Client: The target is a cation transporter from Thermofilum sp.: MKAPLAGLRVRIAELRVRGIGCEGCVLPGKEKILKLRGVRSVKVYGSLVEVEYDEGETGLEAIVKALEPFYLVAVESDRPVEHR

The starting nanobody, numbered sequentially, is: EVQLVESGGGLVQAGDSLRLSCTASGRTLYRYAVAWFRQAPGKEREFVSVIIQAFGSTDYADSVRGRFSISADSAKNTVYLQMNSLKPEDTAVYYCAVVNLIFLSRLRRPDFYDHWGQGTQVTVSS

The predicted pose of the binder on its target:
Amino acid sequence: MKAPLAGLRVRIAELRVRGIGCEGCVLPGKEKILKLRGVRSVKVYGSLVEVEYDEGETGLEAIVKALEPFYLVAVESDRPVEHR
Amino acid sequence: EVQLVESGGGLVQAGDSLRLSCTASGRTLYRYAVAWFRQAPGKEREFVSVIIQAFGSTDYADSVRGRFSISADSAKNTVYLQMNSLKPEDTAVYYCAVVNLIFLSRLRRPDFYDHWGQGTQVTVSS
Repeated sequence: MKAPLAGLRVRIAELRVRGIGCEGCVLPGKEKILKLRGVRSVKVYGSLVEVEYDEGETGLEAIVKALEPFYLVAVESDRPVEHR
Repeated sequence: EVQLVESGGGLVQAGDSLRLSCTASGRTLYRYAVAWFRQAPGKEREFVSVIIQAFGSTDYADSVRGRFSISADSAKNTVYLQMNSLKPEDTAVYYCAVVNLIFLSRLRRPDFYDHWGQGTQVTVSS
């Protein structure tokens, strides 16, 4: 069920991501995340991946599952985005 | 479903060492956060140590840092807790626990973990 307040639905997560068998292969993971409904942006900083997403459409469990089994993922932070 | 079995507990004297084992069946431990917690009578579960094999990461509670060492053998699907210089204050039931969705800031919280072993008793006499 979607959240009724649009500004309270957007979150930013920082994910620590490592490719299995390919230390530097984070770019294909970015594209897998971008294909999920509700993902608004993905930024990659080395092994750190910043994902902006609509929690009414998707969630961290789905984002992490989209990267399995090819990537190892840990959540560094996950916070709501302030409404403007 | 993952099943966790702890072993290696027992009765020892202060200053002794013990090695606890946590062996998993059903799923590999490599990509999980695997933690040790302990619970003394009348107290809440207390974080002891955590390992994330996939990231090569470990952490320890301040009360055990320098005395305990967490490690893993991926071939045996087993995580170990080497406990050196044991004190009577270390007396507790020791539990291993796992979580798939790894929040790095929440690894010390017992309510964060999805699955738990049955526990193994460690008793340290003076």

The structures and binding effects are predictions, not measurements, and may be mistaken.

True or false: with serine in place of the binder's Asn100 and glutamate in place of Ile102, predicted binding weakens.

Consultant: True. In CDR3, Ile102 rests against target Ala74 and shares a backbone hydrogen bond with Val75, while Asn100 grazes target Glu68. A charge may suit that nonpolar contact poorly, but the mutant cannot be placed reliably.

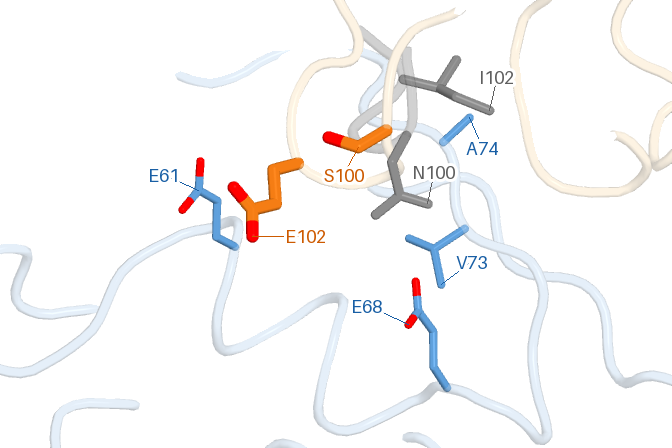
Glutamate replacing Ile102 and serine replacing Asn100, overlaid on the earlier pose, with old side chains gray, new ones orange, and target Glu61, Glu68, Val73 and Ala74 blue. These views use one predicted model apiece and draw its polar contacts as dashes; the text goes by what most predictions agree on, which may be fewer bonds.

Client: Characterise the effect of glycine in place of Phe103 and alanine in place of Pro110.

Consultant: Unfavourable: predicted binding suffers. Phe103 lies against target Leu60 and Val75, whereas Pro110 has no lasting contact. Losing the ring is the likelier cause, though the new pose is uncertain.

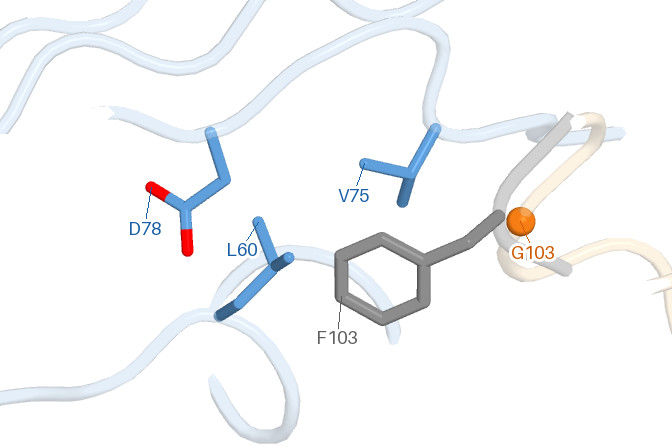
Glycine in place of Phe103, near target Leu60, Val75 and Asp78.

Client: Take aspartate in place of Ala54, alanine in place of Ile102 and leucine in place of Phe103. Is the predicted effect positive, negative or null?

Consultant: Negative. Ala54, in CDR2, touches target Leu72 and hydrogen-bonds through its backbone to Arg18. Adding charge there or shrinking the hydrophobic CDR3 residues could cost packing, but no dependable pose settles it.

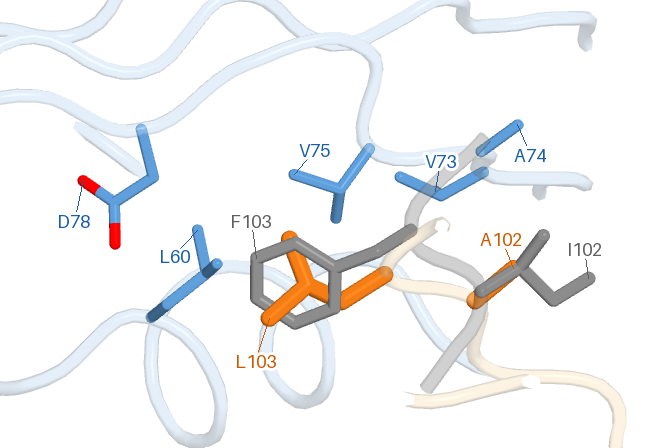
Leucine replacing Phe103 and alanine replacing Ile102, near target Leu60, Ala74 and Val75.

Client: Label this mutant gain, loss or neutral: tryptophan in place of Tyr30, glycine in place of Asn100 and tyrosine in place of Leu101.

Consultant: A predicted gain, making it the best design so far. In CDR1, Trp30 settles against target Leu72, which Tyr30 only brushes. Tyr101 keeps leucine's contact with target Val64 and adds Glu61 and Val75, while position 100 still grazes Glu68. The larger rings probably cover more surface, though no swap is isolated.

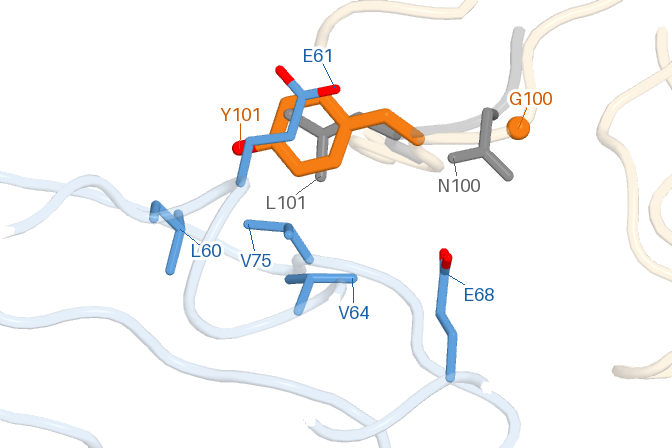
Tyrosine replacing Leu101 and glycine replacing Asn100, near target Glu61, Val64, Glu68 and Val75.

Client: Building on that, true or false: tyrosine in place of Trp30 and isoleucine in place of Phe103 weaken predicted binding.

Consultant: True. Tyr30 only skims target Arg18 and Leu72, and binder Ala54 loses its Leu72 contact. Ile103 retains target Val75 but misses Asp78. Both smaller side chains seem to lack reach.

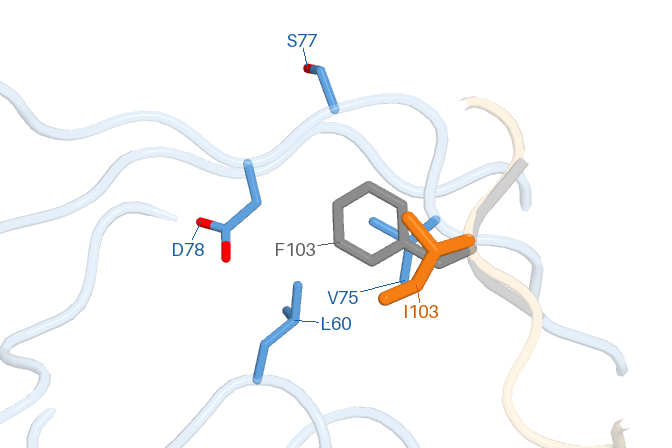
Isoleucine in place of Phe103, near target Leu60, Val75 and Asp78.

Client: How would you characterise aspartate in place of Trp30 with lysine in place of Arg31?

Consultant: Unfavourable: modelled binding suffers. Asp30 gives up target Leu72. Lys31 still touches it but lacks arginine's hydrogen bonds to the target backbone at Glu68 and Tyr71, suggesting that positive charge alone cannot replace arginine's branched tip.

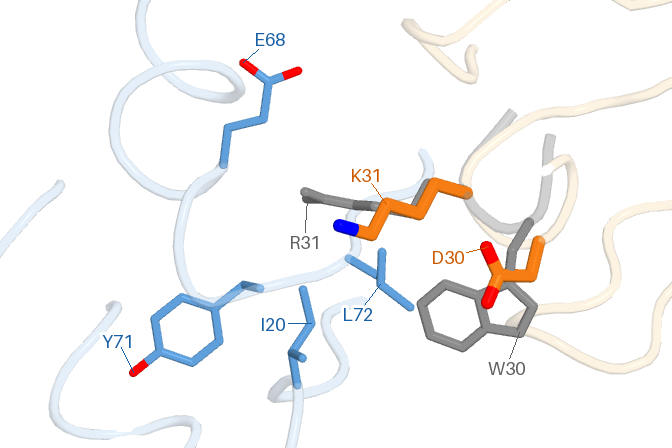
Lysine replacing Arg31 and aspartate replacing Trp30, near target Glu68, Tyr71 and Leu72.

Client: Is proline in place of Gly100, with valine in place of Leu104, positive, negative or null for affinity?

Consultant: Strongly negative, by prediction. Val104 keeps the backbone bond to target Val75 but loses Ala74, and Pro100 has no stable contact. Binder Arg31, Ala54 and Phe55 also lose contacts, so rigid proline or shorter valine may disturb the wider fit.

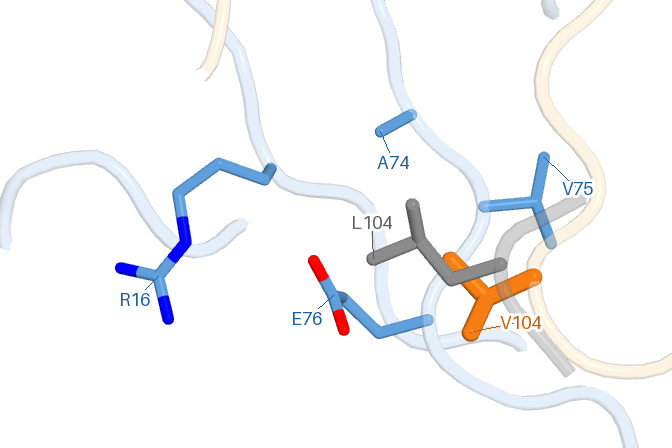
Valine in place of Leu104, near target Ala74, Val75 and Glu76.

Client: Gain, loss or neutral: tyrosine in place of Phe55 and alanine in place of Leu104?

Consultant: A predicted loss. Tyr55 hydrogen-bonds to the backbone of target Ala74 but leaves Arg16, Arg18 and Val73. Ala104 loses leucine's packing and its backbone bond to target Val75. New CDR1 hydrogen bonds apparently cannot compensate, and binder Arg27 approaches the like-charged target Lys65.

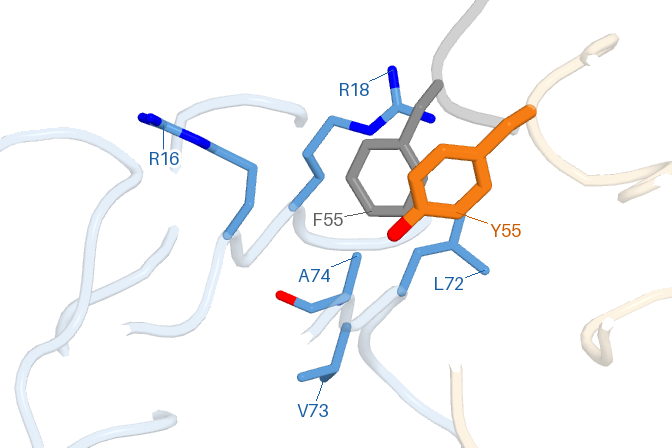
Tyrosine in place of Phe55, near target Arg16, Arg18, Leu72 and Ala74.

Client: True or false: methionine in place of Phe55 and asparagine in place of Gly100 weaken predicted binding.

Consultant: False; it tightens, and this becomes the best design so far. Met55 keeps only target Ala74, but Asn100 hydrogen-bonds to target Glu61 and, through its backbone, Lys65. Tyr101 adds target Leu60, while Leu104 loses Glu76. The gains around the target helix plausibly outweigh the lost packing.

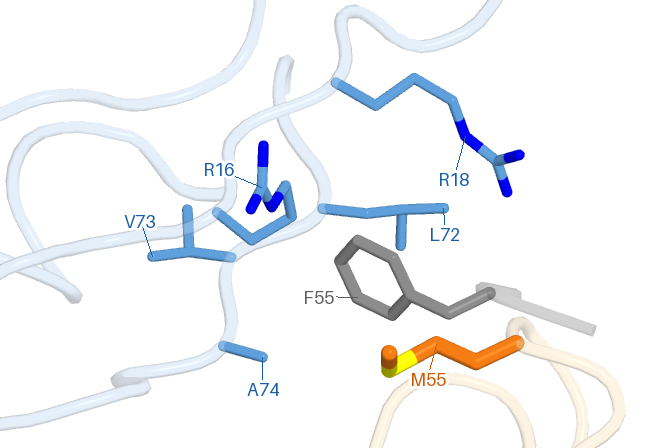
Methionine in place of Phe55, near target Arg16, Arg18, Leu72 and Ala74.

Client: From there, characterise alanine in place of Ile52 with tryptophan in place of Met55.

Consultant: Favourable: predicted binding improves, and both swaps are kept. Trp55 spans target Arg16, Arg18, Leu72, Val73 and Ala74. Its broad ring suits both nonpolar groups and arginine's flat tip. Position 52 has no steady contact either way, though it might contribute indirectly.

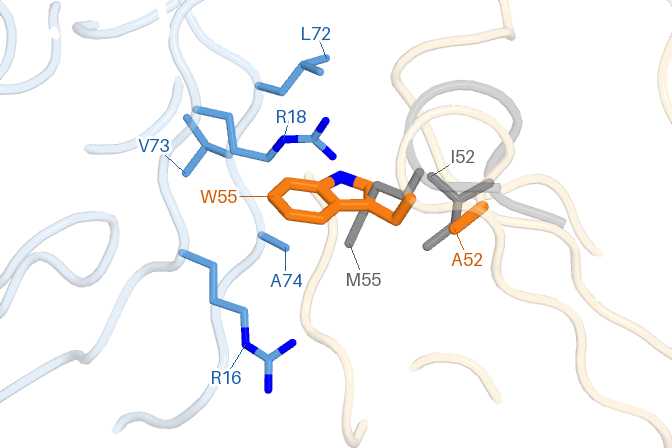
Tryptophan replacing Met55 and alanine replacing Ile52, with target Arg16, Arg18, Leu72 and Ala74.

Client: Positive, negative or null: phenylalanine in place of Trp55 and proline in place of Phe103?

Consultant: Strongly negative for predicted affinity, with no trustworthy pose. Earlier designs accommodate Phe55, so suspicion falls on proline. It removes a ring touching target Leu60, Val75, Ser77 and Asp78, and may distort the neighbouring backbone bonds.

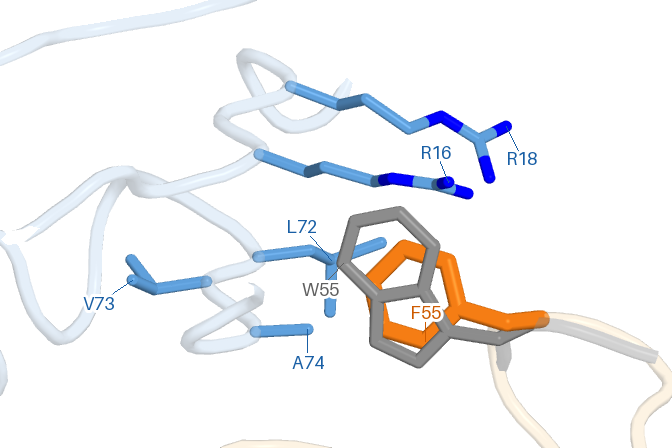
Phenylalanine in place of Trp55, overlaid on the earlier pose near target Arg16, Arg18 and Leu72.

Client: Label histidine in place of Tyr32 with aspartate in place of Tyr101: gain, loss or neutral?

Consultant: A large predicted loss. Tyr32 merely brushes target Glu68, but Tyr101 covers target Leu60, Glu61, Val64 and Val75. Aspartate probably forfeits that packing and repels Glu61, although the mutant's placement is unresolved.

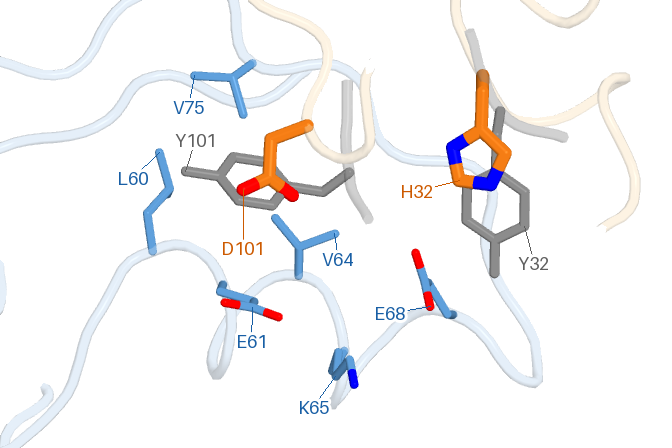
Aspartate replacing Tyr101 and histidine replacing Tyr32, near target Glu61, Val64 and Glu68.

Client: True or false: glutamine in place of Tyr101 and methionine in place of Phe103 lower expected affinity.

Consultant: True, by a wide margin. Both rings around target Val75 give way to flexible chains. The new contacts are uncertain, but neither replacement is charged, which suggests that ring shape and bulk matter.

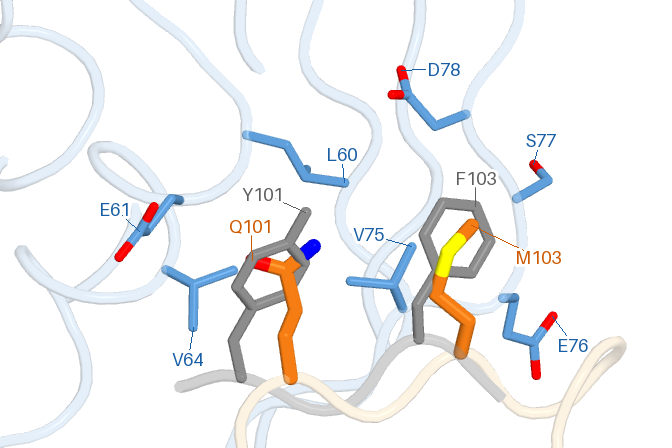
Glutamine replacing Tyr101 and methionine replacing Phe103, near target Leu60, Val64 and Val75.

Client: Characterise glutamate in place of Asn100, tyrosine in place of Ile102 and asparagine in place of Phe103.

Consultant: Very unfavourable for predicted binding. Glu100 could repel target Glu61, Asn100's hydrogen-bond partner. Tyr102 might crowd target Ala74, and Asn103 offers little hydrophobic surface. Without a reliable pose, these remain possibilities.

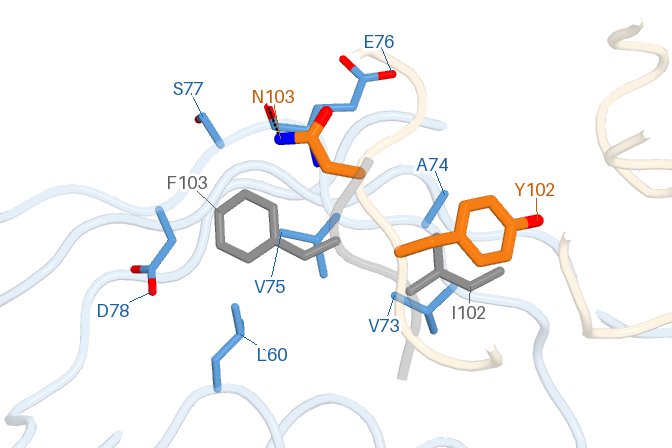
Asparagine replacing Phe103 and tyrosine replacing Ile102, near target Leu60, Ala74 and Val75.

Client: Is glutamate in place of Tyr101, with asparagine in place of Phe103, positive, negative or null?

Consultant: Strongly negative for computed affinity. No clear pose emerges, but these polar side chains presumably match target Leu60, Val64 and Val75 poorly, especially with acidic Glu61 alongside.

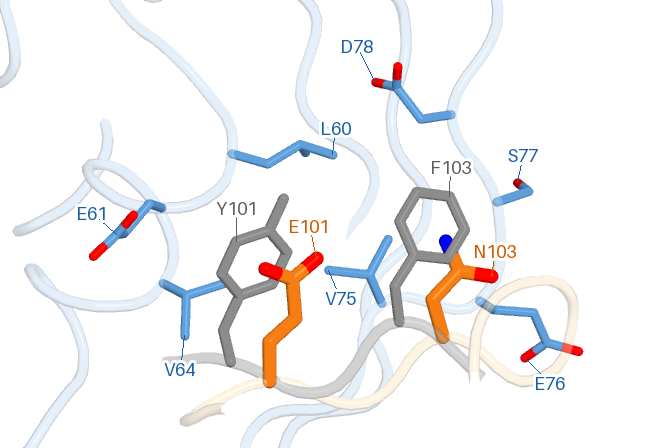
Glutamate replacing Tyr101 and asparagine replacing Phe103, overlaid on the earlier pose near target Leu60, Glu61 and Val75.

Client: Gain, loss or neutral: arginine in place of Tyr32 and aspartate in place of Phe103?

Consultant: A large predicted loss. Arg32 gains a salt bridge to target Glu68, but Asp103 retains only target Val75, losing Leu60, Ser77 and Asp78. Binder Arg106 also nears target Arg11, a like charge. The bridge apparently cannot repay those costs.

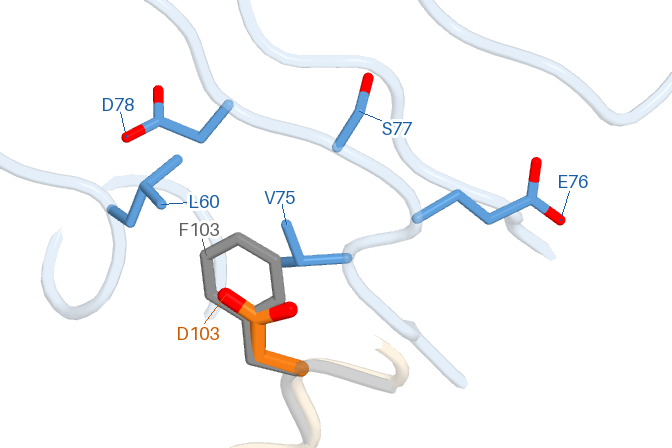
Aspartate in place of Phe103, near target Leu60, Val75, Ser77 and Asp78.

Client: Which design is best overall?

Consultant: The one carrying Trp30, Ala52, Trp55 and Tyr101, with Asn100 restored. It is predicted to bind far better than the start, with moderate confidence in its interface: EVQLVESGGGLVQAGDSLRLSCTASGRTLWRYAVAWFRQAPGKEREFVSVIAQAWGSTDYADSVRGRFSISADSAKNTVYLQMNSLKPEDTAVYYCAVVNYIFLSRLRRPDFYDHWGQGTQVTVSS

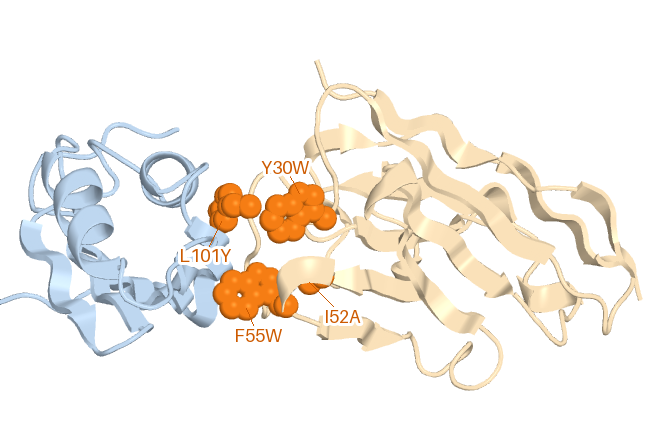
The final complex, with the target pale blue, the binder pale orange and side chains that differ from the start as orange spheres.

Client: What does this target want from a binder?

Consultant: The predictions favour a CDR3 whose hydrophobic Ile102 and Leu104 contact target Ala74 and pair their backbones with Val75. Aromatic Tyr101 and Phe103 cover the target patch of Leu60, Val64 and Val75, while neutral Asn100 hydrogen-bonds to target Glu61. In the other loops, they favour large rings at 30 and 55 around target Leu72, the latter reaching Arg16 and Arg18, and Arg31 for bonds to target Glu68 and the nearby backbone.

They discourage acidic residues from binder position 100 through 103, proline in that stretch, a smaller residue at 104, and every replacement tried for Phe103. Since the swaps always come in combination, each individual preference remains an inference.